A phenylalanine on a strand of the target, a DUF3284 domain-containing protein from Aerococcus, marked one side of the binding site. Lysine and arginine residues lay nearby, and a helical surface rich in hydrophobic side chains formed the other side. The binder was a helical miniprotein of 79 residues.

Target sequence: MQVERIYHITAEAFFLELKKLAINDFEVNTGEIFPSDQSLKGLKYIKNFGKNNANQARVEITKFEPFKIYESLIKSNRGSQVITYSIEEKDSNSIGVTYNEKLEDIDFFTKINYKLLLPFMKKRLKKNIENRLDYIADRAIESEDKVMGDKNEFSR

Starting binder sequence: SSKLEKIIKEMEKYMNEKVKKKLKDSIDLMRENGMTDKELYQFLKNFFKVAKKADNIAKFLEFNLDRLYKYLKWIKEFY

Structure prediction before any mutation:
Amino acid sequence: MQVERIYHITAEAFFLELKKLAINDFEVNTGEIFPSDQSLKGLKYIKNFGKNNANQARVEITKFEPFKIYESLIKSNRGSQVITYSIEEKDSNSIGVTYNEKLEDIDFFTKINYKLLLPFMKKRLKKNIENRLDYIADRAIESEDKVMGDKNEFSR
Amino acid sequence: SSKLEKIIKEMEKYMNEKVKKKLKDSIDLMRENGMTDKELYQFLKNFFKVAKKADNIAKFLEFNLDRLYKYLKWIKEFY
Repeated sequence: MQVERIYHITAEAFFLELKKLAINDFEVNTGEIFPSDQSLKGLKYIKNFGKNNANQARVEITKFEPFKIYESLIKSNRGSQVITYSIEEKDSNSIGVTYNEKLEDIDFFTKINYKLLLPFMKKRLKKNIENRLDYIADRAIESEDKVMGDKNEFSR
Repeated sequence: SSKLEKIIKEMEKYMNEKVKKKLKDSIDLMRENGMTDKELYQFLKNFFKVAKKADNIAKFLEFNLDRLYKYLKWIKEFY
């Protein structure tokens, strides 16, 4: 499944917000601190989720190309999920963001249910992904506005 | 909604109380994901059609509803 959005921010702002979210997820799930000035490429950890942290997935950051690509592989006993964020500069004031999700290694009954559900849930799943991308972009805008505001205050 | 109630009752003929609860909980999760009663009817119609092709409809419904519930929970909790 693929979703594309255009935002009026820099590729740097969007990517740094992705990095912040990824570092927070790592730190919350491991209790370890990750240095914010380092690449996440090849980082592996166990993610706990669901009610009472009853579910586990193995997360690996498989691509980490600053301001261009962020990709993760998520493995669980239900299958594997590959999530890719791709950032393309459109002009000096805008970027195109592509979210791509692939599901792999799913069992027979889950495959049947996925095929039966997808026609009814595709629009809502895309909407949820659009809302997630918009959330990331809104936080990136806030970070850009704070930098510009801090520069103005410093320069007065 | 009467079409949806009718197909639920038809499916429930093959279910014990535990399996009926899984169906109800799965319907609730599908509604939380924004599926309308019309969409729920069409999904359940197709779901039951697949089950009717099985040698043992009751066992197929039990196993497939277990997977359906788990998949819907995973979507809700992971995202």

All structures and outcomes were computed, and none reflects a measured affinity. Each variant was built on and compared with the template, the best design up to that point.

## Met35Glu

Binder Met35, in the loop between helices 2 and 3, rested against target Phe120 and Met121. Replacing it with glutamate gave a much poorer predicted binder, and the starting design remained the template. The variant could not be placed reliably on the target, so its contacts were uncertain. A carboxylate is costly to strip of water, which probably made it a poor match for two nonpolar neighbours.

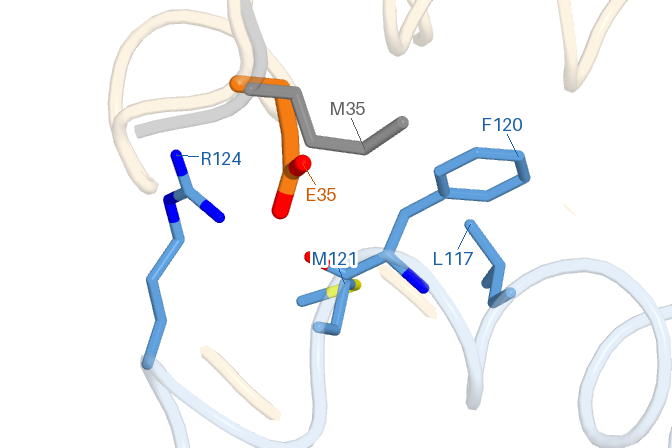
Met35Glu laid onto the starting pose, with the old side chain in gray, the new one in orange and target Leu117, Phe120, Met121 and Arg124 in blue. In every panel, a dashed line is a polar contact in that particular model; the description keeps to bonds found in a majority of the models.

## Glu77Asp

On binder helix 4, Glu77 lay against target Phe49 and Gly50 and hydrogen-bonded to Asn55. Shortening it to aspartate left predicted binding about the same, and the substitution was not kept. Aspartate reached the same partners, suggesting that either length of acid fitted here.

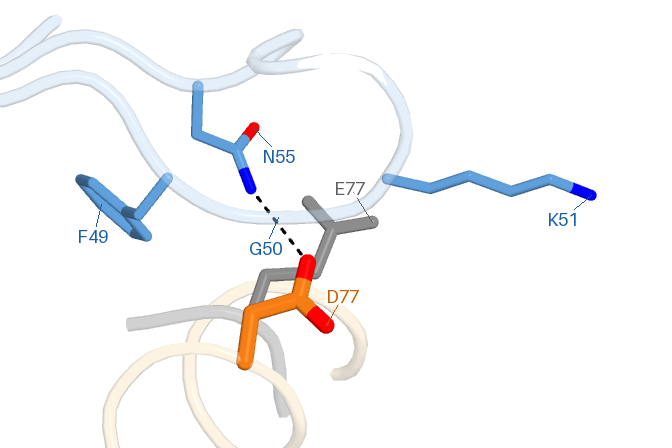
Glu77Asp beside target Phe49, Gly50, Lys51 and Asn55.

## Phe78Met

Methionine replaced binder Phe78, whose ring met target Lys47, Phe49 and Ile74 at the end of helix 4. The variant was predicted to bind about as tightly as the template, which stayed in place. Methionine only grazed target Ile74, Gln81 and Arg132, and the contacts did not explain why losing the ring's packing cost so little.

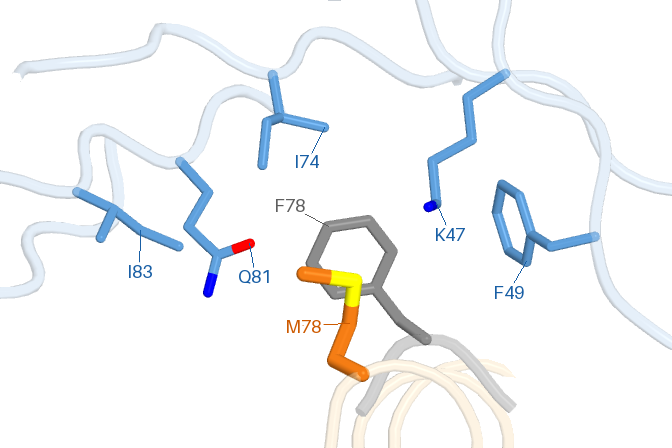
Phe78Met among target Lys47, Phe49, Ile74 and Gln81.

## Lys73Glu

This substitution reversed the charge of binder Lys73, a helix 4 residue with no consistent target contact. The result was a much better predicted binder and became the template.

Glu73 settled against target Gly50 and formed hydrogen bonds with Asn55 and the backbone of Lys51. A carboxylate can accept a hydrogen bond from a backbone amide, which a charged lysine cannot, and it probably also suited this basic region. These gains apparently outweighed losses elsewhere, including a backbone hydrogen bond between binder Lys70 and target Arg78.

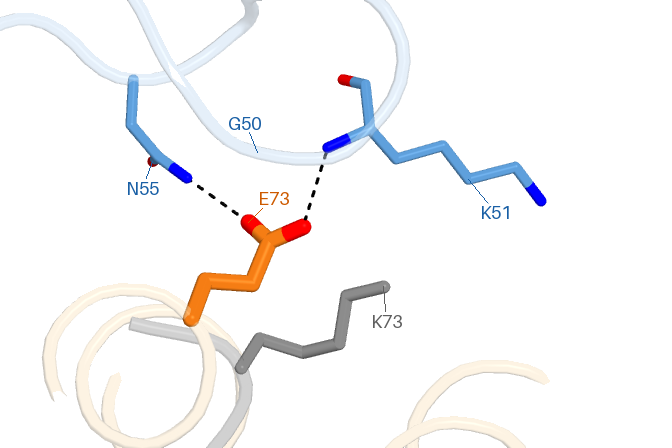
Lys73Glu with target Gly50, Lys51 and Asn55.

## Tyr71Leu

Binder Tyr71, which contacted target Thr110, Tyr114 and Leu117 from helix 4, was changed to leucine. The variant was predicted to bind more tightly and was carried forward. Leucine retained those neighbours and added target Asn113, while binder Leu72 came into contact with target Leu117. The smaller, wholly nonpolar side chain may have let the helices fit together more closely.

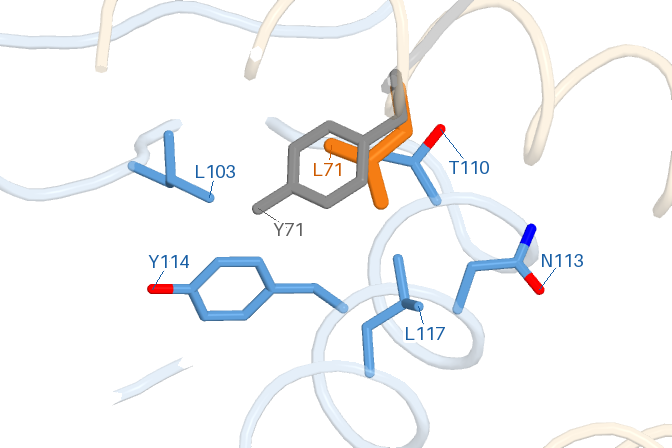
Tyr71Leu facing target Thr110, Asn113, Tyr114 and Leu117.

## Leu68Gly

A turn earlier in helix 4, binder Leu68 sat against target Asn113 and Leu117. With glycine in its place, predicted binding was much weaker, so leucine stayed. Gly68 made only marginal contact with Asn113 and none with Leu117. Removing the side chain probably left a cavity, and the flexibility of glycine may also have destabilized the helix.

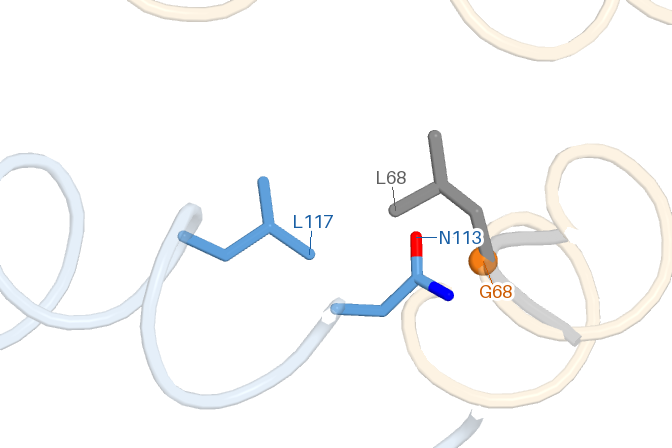
Leu68Gly opposite target Asn113 and Leu117.

## Arg67Ser + Lys70Asp

Two basic residues of binder helix 4 were replaced together, Arg67 by serine and Lys70 by aspartate. Both had touched the likewise positive target Arg78, and Arg67 had also met Phe109. The pair gave a better predicted binder, which became the template.

Ser67 stayed against target Phe109 and hydrogen-bonded to Asn113 and to both the side chain and backbone of Thr110. Asp70 formed a salt bridge with target Arg78 and a hydrogen bond with Asn55, while binder Glu73 lost its own bond to Asn55. Relief of charge repulsion and the new polar contacts were both plausible causes, but the gain could not be assigned to either substitution alone.

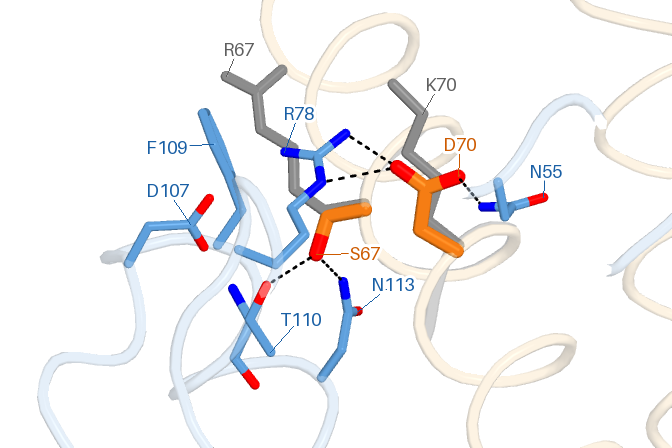
Arg67Ser + Lys70Asp with target Asn55, Arg78, Phe109, Thr110 and Asn113.

## Phe63Tyr

Phe63Tyr added a hydroxyl to a ring on binder helix 4 that leaned on target Phe109. Predicted binding was essentially unchanged, and the template was retained. Tyrosine made the same contact, so the hydroxyl appeared to be tolerated without finding a partner.

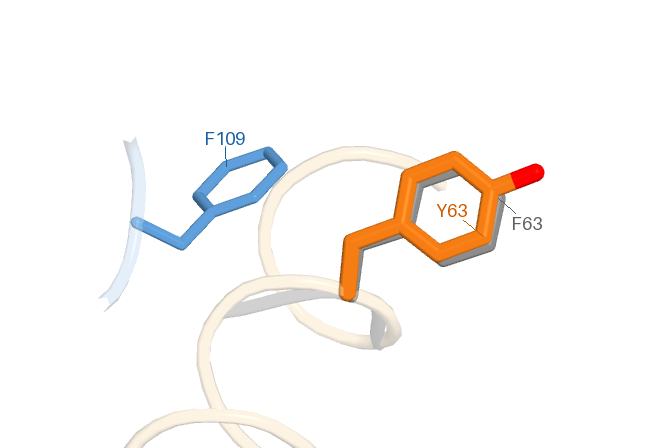
Phe63Tyr next to target Phe109.

## Glu77Gln

In the current template, binder Glu77 touched target Phe49 and formed a salt bridge with Lys47. Its neutral counterpart, glutamine, gave an equivalent predicted binder and was not adopted. Gln77 still lay against both residues without the salt bridge, which implied that the ion pair contributed little net benefit.

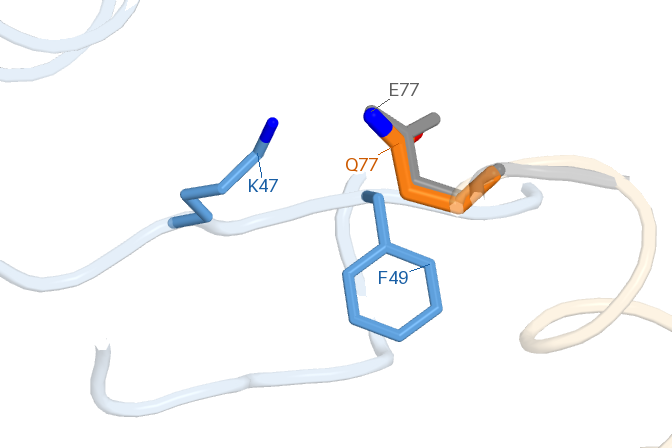
Glu77Gln beside target Lys47 and Phe49.

## Glu77Arg

The same binder glutamate, paired with target Lys47 and lying against Phe49, was next changed to arginine. This variant was predicted to bind much more weakly and was set aside. Arg77 kept only the Phe49 contact, and hydrogen bonds from binder Asp70 to target Asn55 and from binder Tyr79 to target Gln81 disappeared. Because glutamine had been tolerated, the likely cause was a bulky positive group near Lys47, more than the missing salt bridge.

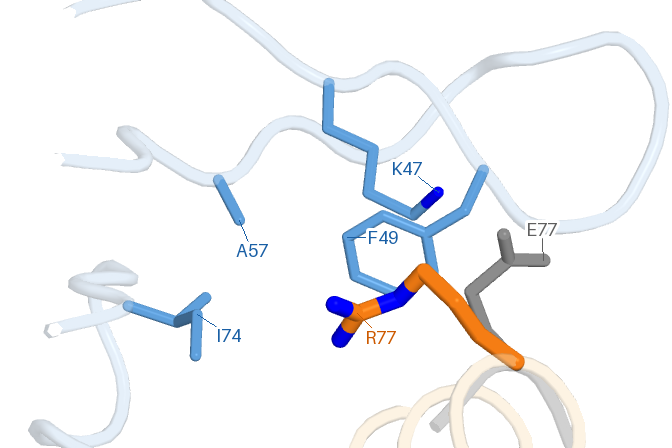
Glu77Arg among target Lys47, Phe49, Ala57 and Ile74.

## Glu73Asp + Trp74Ile

This variant shortened binder Glu73 to aspartate and exchanged its neighbour Trp74 for isoleucine. Glu73 had engaged target Gly50 and the Lys51 backbone. Trp74 had spanned target Phe49, Ala57, Ile74, Ser76 and Gln81, hydrogen-bonding to the last. Together the substitutions made a poorer predicted binder, and neither was kept.

Asp73 met target Phe49 and hydrogen-bonded to Asn55, a partner that binder Asp70 lost. The new isoleucine reached only Phe49. Reduced coverage of the strands, loss of the bond to the loop backbone, or both could have accounted for the decline.

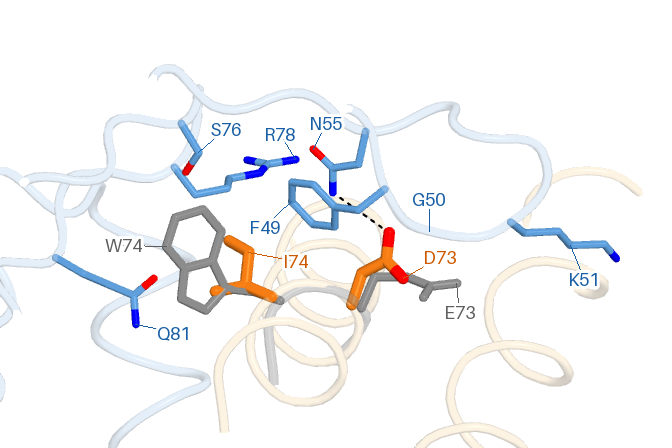
Glu73Asp + Trp74Ile with target Phe49, Gly50, Lys51, Asn55, Ser76 and Gln81.

## Gly34Trp

Tryptophan was introduced at binder Gly34, a loop residue joined to target Arg124 by a backbone hydrogen bond. Predicted affinity hardly moved, and glycine remained in the template. Trp34 preserved the bond and lay against target Met121, but binder Asn33 lost contact with Met121 and binder Met30 with target Leu117. The large ring seemed mainly to redistribute the packing.

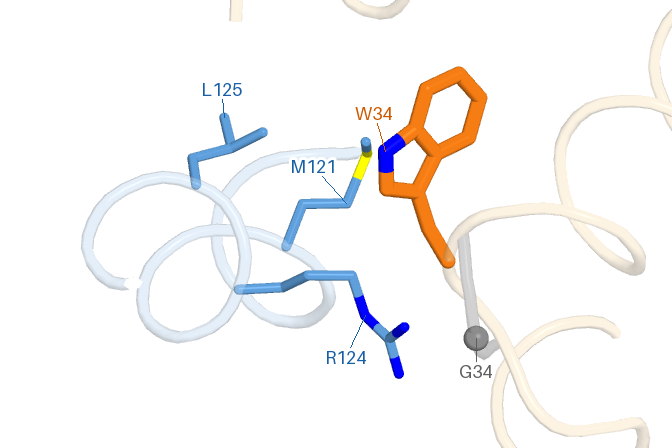
Gly34Trp near target Met121, Arg124 and Leu125.

## Asn46Leu

Binder Asn46, on helix 3, only brushed target Leu116. Leucine at this position produced neither a better nor a poorer predicted binder and was not carried forward. It reached target Phe120, but several binder residues already touched that ring, perhaps leaving little surface to bury.

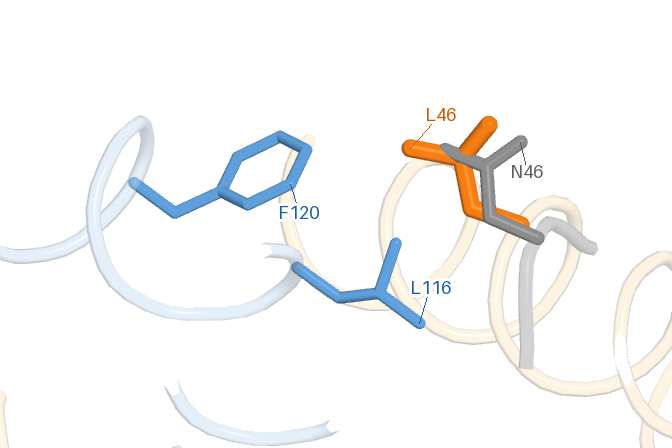
Asn46Leu alongside target Leu116 and Phe120.

## Asp70Tyr

Tyrosine replaced binder Asp70, the salt-bridge partner of target Arg78 and a hydrogen-bond partner of Asn55. The variant roughly matched the template in predicted binding, so aspartate was retained. Tyr70 lay against target Phe49, Asn55 and Arg78 and hydrogen-bonded to Ser76. These contacts may have compensated for the ion pair, and like aspartate, tyrosine placed no positive charge beside Arg78.

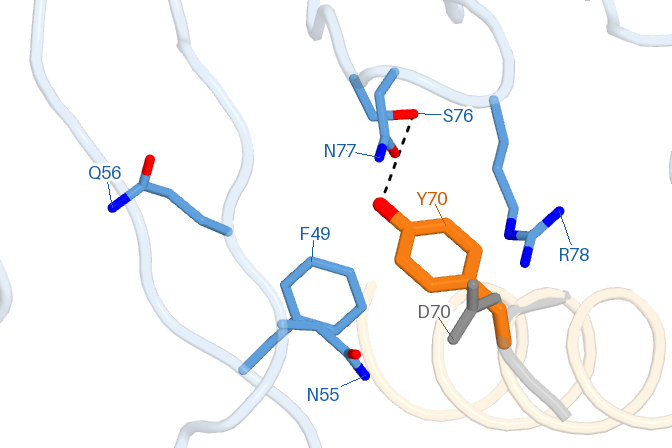
Asp70Tyr with target Phe49, Asn55, Ser76 and Arg78.

## Asn33Leu

At the end of binder helix 2, Asn33 touched target Met121 and made a backbone hydrogen bond with Arg124. Changing it to leucine had no clear effect on predicted binding, and the template stood. Leu33 made only glancing contact with both residues, suggesting that this position carried little of the interface.

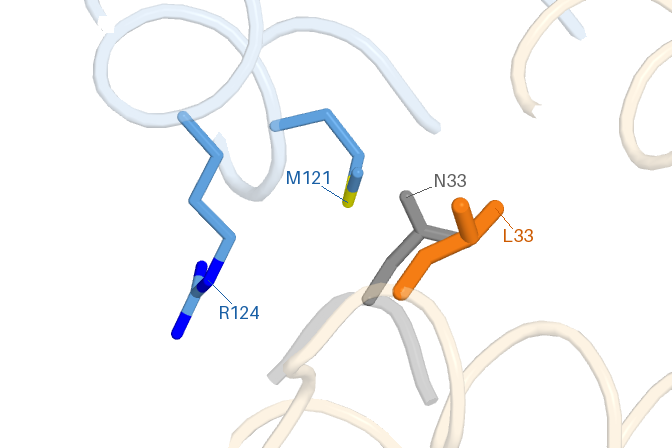
Asn33Leu near target Met121 and Arg124.

## Met35Lys + Phe47Arg

Lysine replaced binder Met35, which now nestled against target Leu117, Phe120 and Met121. Arginine replaced binder Phe47, which lightly touched target Asn113 and Leu116 from helix 3. The combination was a much poorer predicted binder and was discarded.

Lys35 contacted only Phe120, hydrogen-bonding to its backbone, and Arg47 bonded to Asn113. These bonds probably could not repay the cost of placing charges on a hydrophobic surface. That reading agreed with Met35Glu, although the share due to each substitution was unresolved.

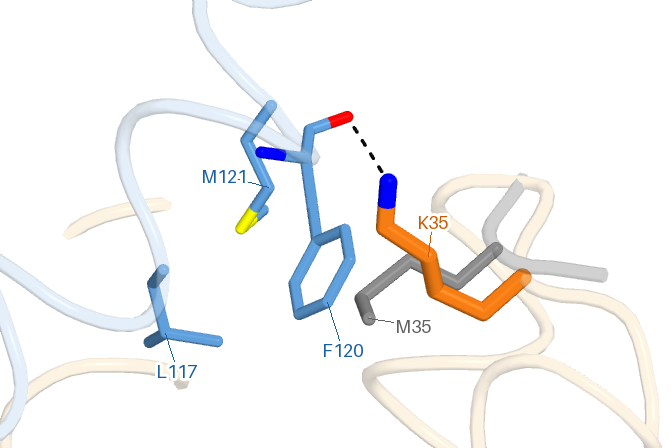
Met35Lys with target Leu117, Phe120 and Met121.

## The final design and the target's preferences

The best design overall carried Arg67Ser + Lys70Asp + Tyr71Leu + Lys73Glu. It was predicted to bind much more tightly than the starting design, and its interface was modelled with confidence.

Final binder sequence: SSKLEKIIKEMEKYMNEKVKKKLKDSIDLMRENGMTDKELYQFLKNFFKVAKKADNIAKFLEFNLDSLYDLLEWIKEFY

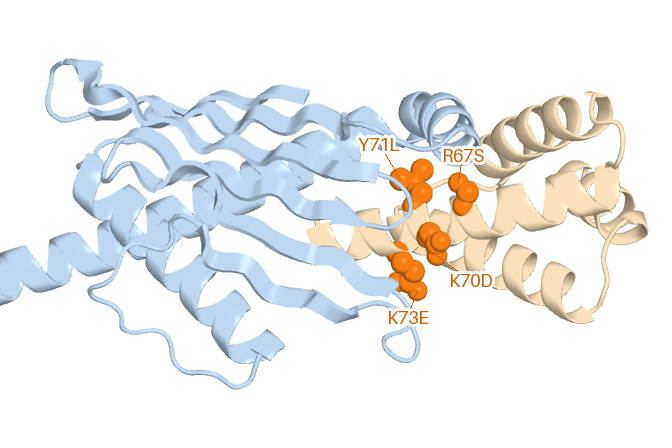
The final complex, with the target in pale blue, the binder in pale orange and the side chains that differ from the start as orange spheres.

Against the target's helical surface, the predictions favored nonpolar binder side chains: methionine at 35, leucine at 68, and leucine over tyrosine at 71. Binder Phe43, Phe60 and Asn64 also lined this surface but were never varied. Either phenylalanine or tyrosine served at 63, and the substitutions tried at 33, 34 and 46 made little difference.

Near the target's basic loops, the predictions favored glutamate at binder position 73, within reach of the target Lys51 backbone. They also favored a small hydrogen-bonding serine at 67 combined with aspartate or tyrosine at 70. Binder Trp74 covered the strands broadly, although its contribution was never isolated. Position 77 accepted an acid or a neutral amide, and 78 accepted phenylalanine or methionine.

The features to avoid, according to the predictions, were charge at binder position 35, glycine at 68, the combined shortening of 73 and 74, and positive side chains on helix 4 facing target Lys47, Lys51 and Arg78.